The target was a PIN domain-containing protein: MKLLLDTHLLLWVAADHPALPDEARAVIEDEDNQLYSSVASMWELVIKSSLGRDDFQVDARVLRRSLIDAGYEELSIESQHAFEVATLPALHRDPFDRLLVGQAISEGIVLLTHDDQIKPYDFAPVRYV

The starting nanobody, numbered sequentially along its chain: QVQLVESGGGMVQPGGSLRLSCAASGFTFSDAFMSWVRRAPGKGPEWVSYIDNIGNRTIYADSVKGRFTISRDNAKNTLYLQMNSLKPEDTALYYCARTVLTRHGYKIYWGQGTQVTVSS

Predicted complex (target, then binder):
């Protein structure tokens, strides 16, 4: 299965963070899954880290290198991803989360998340863990 | 090639303090997420604390919160654990640990450990 991890899952996975849910860990360890990270998550990390967000105090370059070296596929941002965001209902306001949902829809990849605010996108390929 | 060497353990009375150190080599220390793990006699490994690569985010096991402080000095390639208000249940072999993400899991690098003994 092709899985796109949201930004917090990427941070937790790379750090082997205690907050990583057991179900997310099992999915990441399953050899049949192909794991993706989005450039949108790297952008989110840079911005929110510069704003002093405690949960984003990780060097984006280090995170990206760890993910690439571990065999994660990097998903670029394309115009069709941005266009797909315009079709999303106004369920929440985080532009990075909305872009990740738009990418998942546009690419036919399942977005893996622990964020309750993404759950309502039940028309999109989203898996809550 | 990865080497982690813990030091600073010893015997202390309850309520005492110790500072553990971990000298790191064979990898870019400033890029690594680091942890302290302890193993009490007859028990498996217990995670104690975590610190990110730049030292901004720290996390503690509930059993040590408010008593232990993890820190790092990236210029010296050294990880620290300041342990205050030590209790007999803190008696353990303490390991510095580096966890590296792999394709389908993690590889964990350990040092030899340093013994901490808390008894009257």
């Amino acid at each position: 299965m092709k899985l796109l991890l949201d930004t917090h899952l990427l941070l937790w996975v790379a750090a082997d963070h205690p907050a990583l849910p057991d179900e997310a860990r099992a999915v990441i360890e399953d050899e049949d899954n192909q794991l993706y990270s989005s450039v949108a998550s790297m952008w989110e990390l840079v911005i929110k880290s510069s704003l002093g967000r405690d949960d984003f105090q990780v060097d984006a370059r280090v995170l990206r290198r760890s993910l690439i070296d571990a065999g994660y596929e990097e998903l670029s941002i394309e115009s069709q991803h941005a266009f797909e965001v315009a079709t999303l209902p106004a369920l929440h306001r985080d532009p990075f989360d909305r872009l990740l949902v738009g990418q998942a829809i546009s690419e036919g990849i399942v977005l893996l998340t622990h964020d309750d605010q993404i759950k309502p996108y039940d028309f999109a390929p989203v898996r809550y863990v | 090639q990865v080497q982690l060497v813990e030091s600073g353990g010893g015997m202390v009375q309850p309520g005492g303090s110790l500072r553990l150190s971990c000298a790191a080599s064979g990898f870019t220390f400033s890029d690594a997420f680091m942890s302290w793990v302890r193993r009490a006699p007859g028990k498996g490994p217990e995670w104690v604390s975590y610190i990110d690569n730049i030292g901004n985010r720290t996390i503690y096991a509930d059993s040590v919160k408010g008593r232990f402080t993890i820190s790092r000095d990236n210029a010296k390639n050294t990880l620290y654990l300041q342990m205050n208000s030590l209790k007999p249940e803190d008696t353990a072999l303490y390991y510095c640990a580096r966890t590296v993400l792999t394709r389908h899991g993690y590889k964990i690098y350990w040092g030899q450990g340093t013994q901490v003994t808390v008894s009257s």

All structures here were computed, and every binding outcome was inferred from them rather than measured.

## Step 1: Phe33Ile and Thr102Leu

Phe33Ile in CDR1 and Thr102Leu in CDR3 decreased predicted affinity, so the starting design stayed the reference, the best design so far. The binder's Phe33 had rested against target Ala14, Ala15 and Val58, while its Thr102 only grazed target Ala70. The variant could not be placed reliably. Isoleucine may have covered that nonpolar patch less well than an aromatic ring, though either edit could have been responsible.

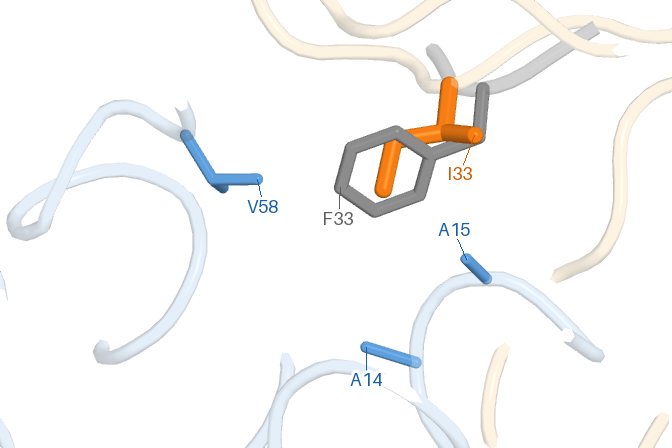
Phe33Ile near target Ala14, Ala15 and Val58, with the old side chain gray, the new one orange and target residues blue. Throughout, dashed lines are the polar contacts of just the one model drawn; some don't hold up in repeat predictions, and the text doesn't count them.

## Step 2: Arg57Gln and Arg103Lys

With Arg57Gln in CDR2 and Arg103Lys in CDR3, predicted affinity increased, and both edits entered the reference. Binder position 57 gave up a hydrogen bond to target His17 and kept no consistent contact. However, where Arg103 had brushed target Ile28 and Ala70, Lys103 formed a backbone-to-backbone hydrogen bond with Ala70.

Next door, the binder's His104 gained hydrogen bonds to the backbone of target Ile28 and Asp30, plus contact with Glu29. This suggested a better-seated CDR3, although neither edit was tested alone.

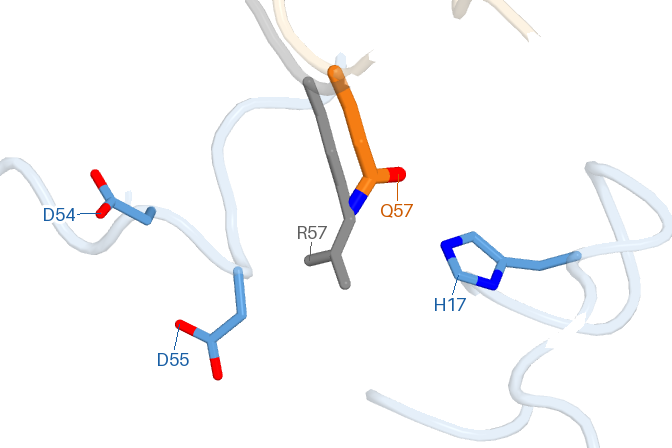
Arg57Gln with target His17, Asp54 and Asp55.

## Step 3: Asn53Pro and Thr102Glu

Asn53Pro in CDR2 and Thr102Glu in CDR3 left predicted affinity essentially unchanged, and the reference stood. Proline touched target Val62 more lightly than asparagine had. Glutamate skimmed target Ala70, much as threonine had, and also Tyr72. Such marginal contacts may explain why a rigid ring and a new charge were tolerated.

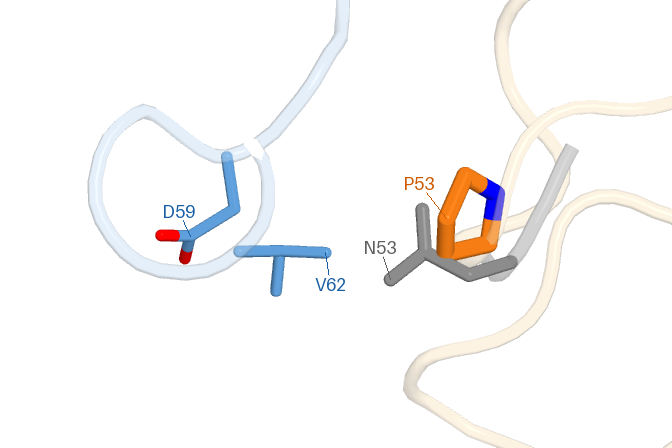
Asn53Pro with target Asp59 and Val62.

## Step 4: Asn53Lys, Gln57Thr and Leu101Ile

Combining Asn53Lys and Gln57Thr in CDR2 with Leu101Ile in CDR3 decreased predicted affinity sharply, and none was kept. In the reference, binder Leu101 lay against target Val13, Ala70 and Tyr72, binder Asn53 met target Val62, and binder Gln57 had no stable partner. No dependable complex emerged for the variant. Isoleucine branches closer to the backbone than leucine and may have fitted that hydrophobic patch poorly, but the other edits clouded the cause.

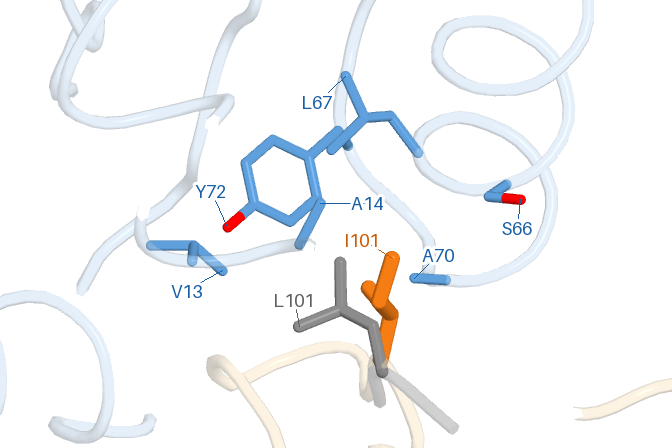
Leu101Ile among target Val13, Leu67, Ala70 and Tyr72.

## Step 5: Asn53Lys, Leu101Val and Thr102Ile

Asn53Lys, Leu101Val and Thr102Ile produced a large decrease in predicted affinity and were discarded. The original residues had touched target Val62 and the patch around Ala70, but where their replacements sat was uncertain. Valine has less reach than leucine, which could have loosened the packing. Because binder Lys53 also appeared in step 4, it remained an equally plausible cause.

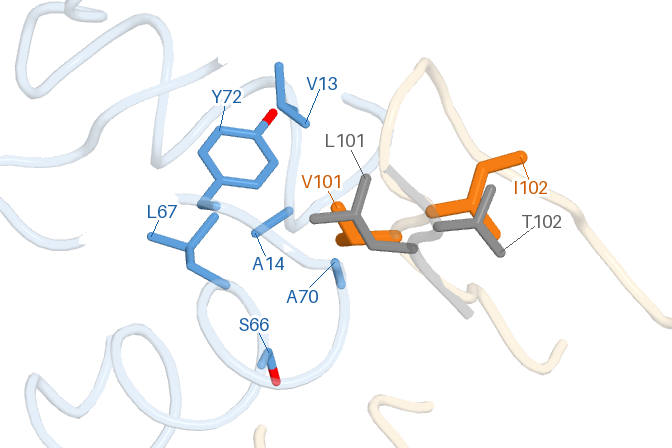
Leu101Val and Thr102Ile with target Val13, Leu67, Ala70 and Tyr72.

## Step 6: Asp31Thr and Ile59Gly

After Asp31Thr in CDR1 and Ile59Gly in CDR2, predicted affinity decreased and the reference held. Binder Asp31 had only grazed target Val62, whereas binder Ile59 had leaned on target His17. Glycine removes the side chain and makes the backbone more flexible, a plausible cost, but there was no trustworthy model of the new interface to confirm it.

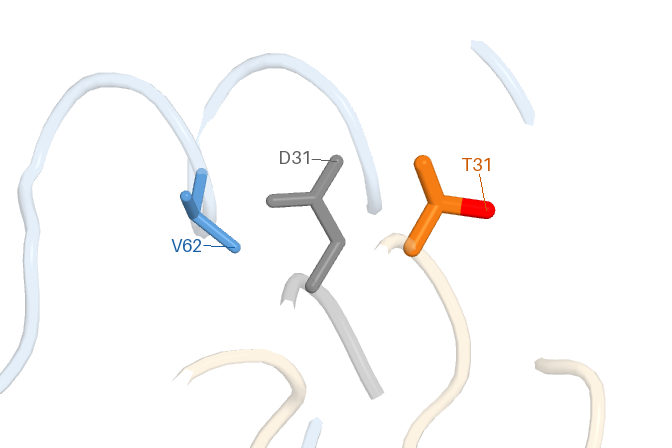
Asp31Thr beside target Val62.

## Step 7: Thr99Val and His104Gln

The CDR3 edits Thr99Val and His104Gln greatly decreased predicted affinity and were dropped. Binder Thr99 had lightly touched target Asp16. Binder His104 had hydrogen-bonded to the backbone of target Ile28 and Asp30 while lying against Glu29, Asp30, Glu31 and Leu35. The variant's placement was unresolved. Losing a hydroxyl near an aspartate, a flat ring against the target, or both might have mattered.

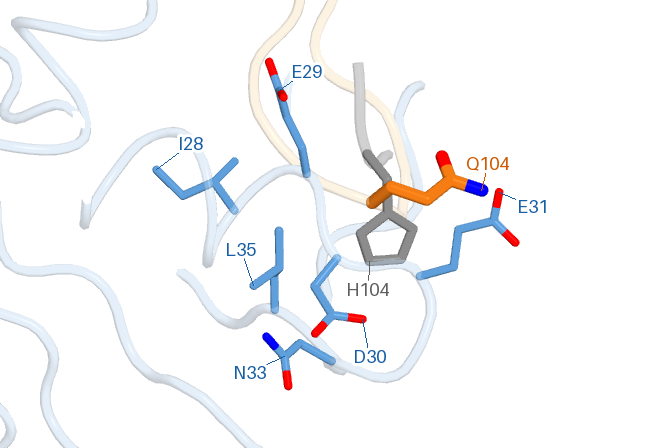
His104Gln with target Ile28, Glu29, Asp30, Glu31 and Leu35.

## Step 8: Asp31Ser, Asn53Arg and Thr102Ser

Asp31Ser, Asn53Arg and Thr102Ser, one edit in each CDR, decreased predicted affinity steeply, leaving the reference as it was. Binder Asn53 and, more faintly, Asp31 had contacted target Val62, while binder Thr102 brushed target Ala70. With no reliable new complex, these modest contacts did not explain so large a loss, though a long, positive side chain at binder position 53 was again involved.

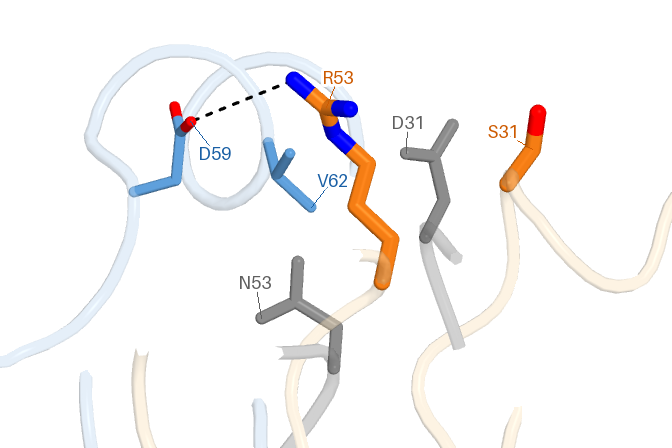
Asn53Arg and Asp31Ser with target Asp59 and Val62.

## Step 9: Phe33Tyr and Tyr50Phe

Phe33Tyr in CDR1 and Tyr50Phe in CDR2 brought a large increase in predicted affinity, and this variant became the reference. One ring gained a hydroxyl and the other lost one. Binder residue 33 shifted from target Ala14 and Val62 to Ala14 and Ala15, while binder residue 50 stayed on Ala15. The binder's Asn53 also gained a hydrogen bond to target Asp59.

Alanines are small enough to let aromatic rings lie close to a helix, and the new pair may have fitted that surface better. The contribution of each edit was not separated.

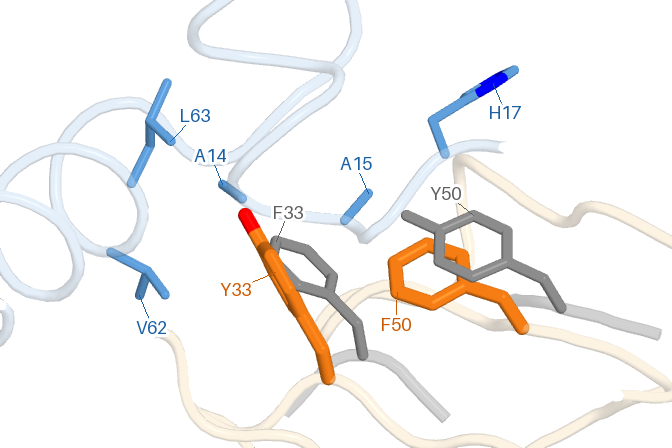
Phe33Tyr and Tyr50Phe with target Ala14, Ala15, His17 and Val62.

## Step 10: Phe50Trp, Asn56Asp and Lys103Leu

With Phe50Trp and Asn56Asp in CDR2 and Lys103Leu in CDR3, predicted affinity decreased, so the edits were set aside. Tryptophan kept the contact with target Ala15, added a hydrogen bond to its backbone and reached His17. Leucine preserved the contacts with target Ala70 and Gly71 and added Leu35 and Tyr72. Binder His104 gained a bond to the backbone of target Asn33.

Against these gains, binder residue 56 lost target Gln57, and binder Asn53 lost target Asp59 and Val62. The disturbance in CDR2 may have outweighed the added packing.

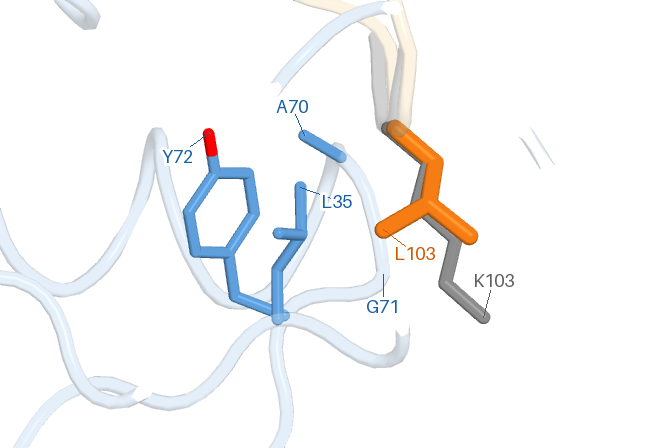
Lys103Leu with target Leu35, Ala70, Gly71 and Tyr72.

## Step 11: Tyr33Phe and Ile59Gln

The reversal Tyr33Phe, paired with Ile59Gln in CDR2, decreased predicted affinity and was not carried forward. The ring moved from target Ala14 and Ala15 back to Ala14 and Val62. Glutamine hydrogen-bonded to target His17 but lost isoleucine's contact with Pro18. Elsewhere, binder Gln57 reached target Val58 and binder Lys103 left target Gly71. The result was consistent with a preference for tyrosine at binder position 33, a nonpolar residue at 59, or both.

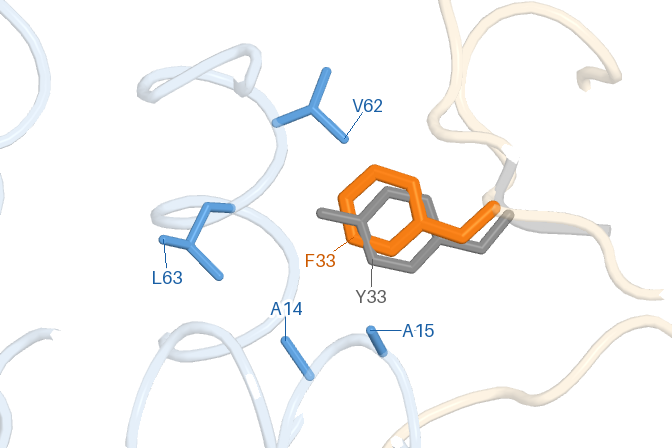
Tyr33Phe with target Ala14, Ala15, Val62 and Leu63.

## Step 12: Lys103Gly, His104Phe and Tyr106His

Lys103Gly, His104Phe and Tyr106His, all in CDR3, caused a steep decrease in predicted affinity, and the reference was retained. Each original residue had hydrogen-bonded to the target's backbone: binder Lys103 at Ala70, binder His104 at Ile28 and Asp30, and binder Tyr106 at Val13. The tyrosine had also covered target Val13 and Asp16. The variant had no convincing bound arrangement, perhaps because several anchors changed just as glycine loosened the loop.

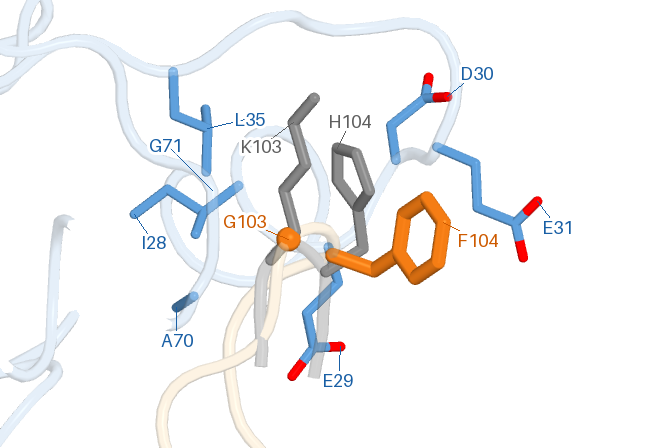
His104Phe and Lys103Gly with target Ile28, Asp30, Glu31, Ala70 and Gly71.

## Step 13: Phe50Tyr, Asn53Tyr and Lys103Arg

When the reversals Phe50Tyr and Lys103Arg were joined by Asn53Tyr, predicted affinity decreased greatly, and all three were rejected. Binder Tyr50 touched target His17 as well as Ala15. Binder Tyr53 bonded to the backbone of target Asp59 and lay against Val58 instead of Val62.

Binder Arg103 kept the backbone bond to target Ala70 but lost Gly71, and its neighbor His104 lost the interactions gained in step 2. Arginine at 103 may therefore have seated the loop less well than lysine. New contacts from binder Gln57, Thr99 and Tyr106 evidently did not compensate.

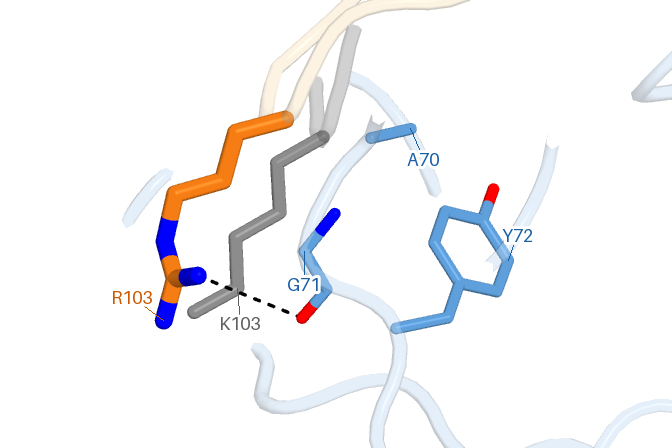
Lys103Arg with target Ala70, Gly71 and Tyr72.

## Step 14: Asn56His and Leu101Val

Asn56His in CDR2 and Leu101Val in CDR3 sharply decreased predicted affinity, and neither was adopted. Binder Asn56 had met target Gln57, and binder Leu101 had nestled among target Val13, Leu67, Ala70 and Tyr72. The new contacts could not be established. This time the leucine was replaced without Lys53 in the binder, which strengthened the case for its importance without isolating it.

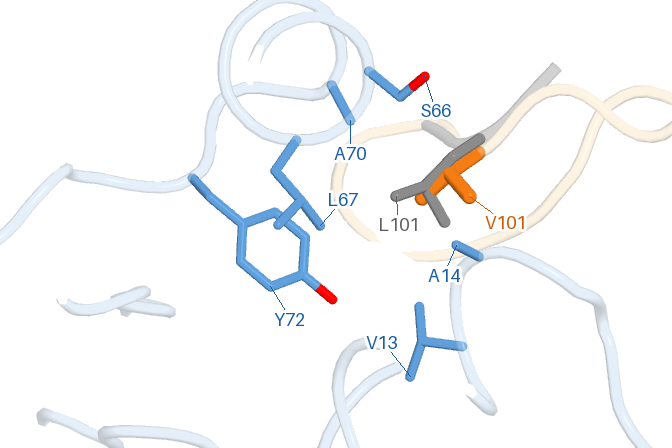
Leu101Val among target Val13, Leu67, Ala70 and Tyr72.

## Step 15: Thr99Ser, Thr102Glu and His104Phe

Thr99Ser, Thr102Glu and His104Phe, all in CDR3, increased predicted affinity and joined the reference. Binder Thr99 had lacked a steady partner, but serine hydrogen-bonded to target Asp16, a natural pairing of hydroxyl and carboxylate. Binder residue 102 still only grazed target Ala70. Phenylalanine gave up histidine's hydrogen bonds but stayed against target Glu29 and Glu31.

CDR2 contacts shifted too. Binder Phe50 gained target His17 and Pro18, and binder Gln57 bonded to His17. Binder Asn53 lost target Asp59 and Val62, and binder Asn56 loosened from target Gln57. Since His104Phe also featured in step 12, that earlier loss probably depended on its companion edits.

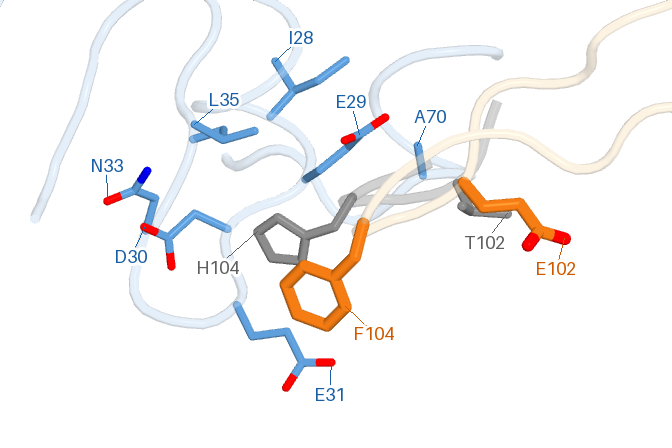
His104Phe and Thr102Glu with target Glu29, Asp30, Glu31 and Ala70.

## Step 16: Asn56Pro and Gly105Gln

Asn56Pro in CDR2 and Gly105Gln in CDR3 led to a large decrease in predicted affinity, so the reference stayed. Binder Asn56 had only skimmed target Gln57, as binder Gly105 had target Ile28 and Glu29, and the variant could not be positioned with confidence. Those faint contacts explained little. Loop shape was a possible cause, since proline restricts the backbone and glycine permits turns that other residues resist.

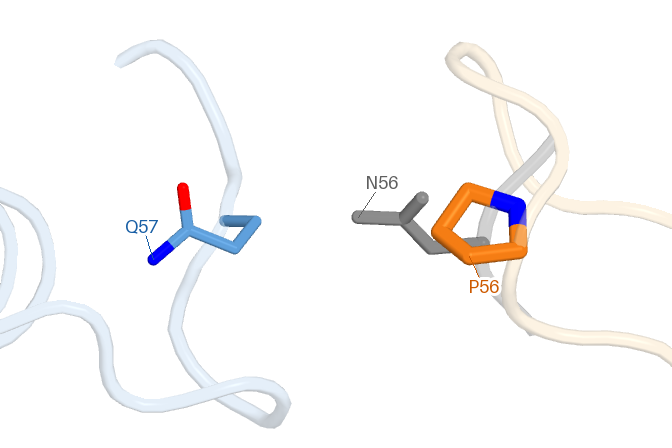
Asn56Pro near target Gln57, with the variant laid onto the earlier design's pose.

## Step 17: Leu101Ile and Gly105Tyr

With Leu101Ile and Gly105Tyr in CDR3, predicted affinity decreased steeply, and both edits were discarded. The leucine had covered target Val13, Ala70 and Tyr72, and the glycine had brushed target Ile28 and Glu29. No reliable arrangement was found for their replacements. A poorer hydrophobic fit, a crowded turn or both could have accounted for the loss.

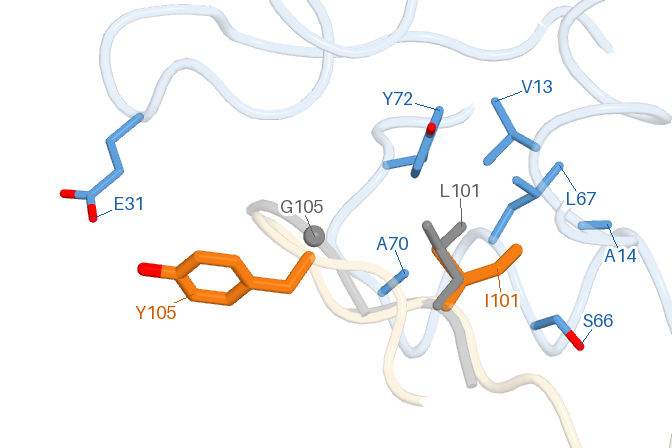
Leu101Ile and Gly105Tyr with target Val13, Glu31, Ala70 and Tyr72.

## What this target wants from a binder

The best design came from step 15, with predicted affinity far above the start and a confidently modelled interface. It carried Phe33Tyr, Tyr50Phe, Arg57Gln, Thr99Ser, Thr102Glu, Arg103Lys and His104Phe.

Its sequence: QVQLVESGGGMVQPGGSLRLSCAASGFTFSDAYMSWVRRAPGKGPEWVSFIDNIGNQTIYADSVKGRFTISRDNAKNTLYLQMNSLKPEDTALYYCARSVLEKFGYKIYWGQGTQVTVSS

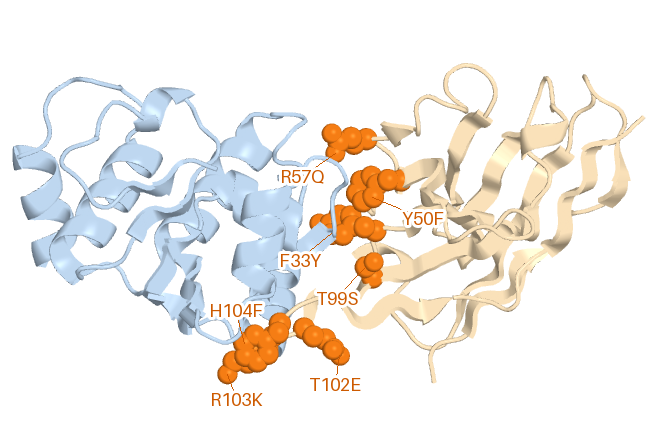
The whole final complex, with the target pale blue, the binder pale orange and side chains that differ from the start as orange spheres.

The predictions favored aromatic and nonpolar cover for target Ala14, Ala15, His17 and Pro18, supplied by binder Tyr33, Phe50, Ile59 and the framework residue Trp47. Polar partners complemented it, with binder Ser99 bonding to target Asp16, binder Gln57 to target His17, and binder Tyr106 to the backbone of target Val13.

In CDR3, they favored leucine at 101 against target Val13, Ala70 and Tyr72, lysine over arginine at 103, and a ring at 104, either histidine or phenylalanine, against target Glu29 and Glu31. Binder position 102 was peripheral and accepted glutamate.

The binder changes to avoid, by these predictions, were isoleucine or valine at 101, lysine, arginine or tyrosine at 53, and the tested replacements of Asn56, Ile59 and Gly105. Every edit came with others, so these preferences describe patterns across combinations, the most consistent being to keep Leu101.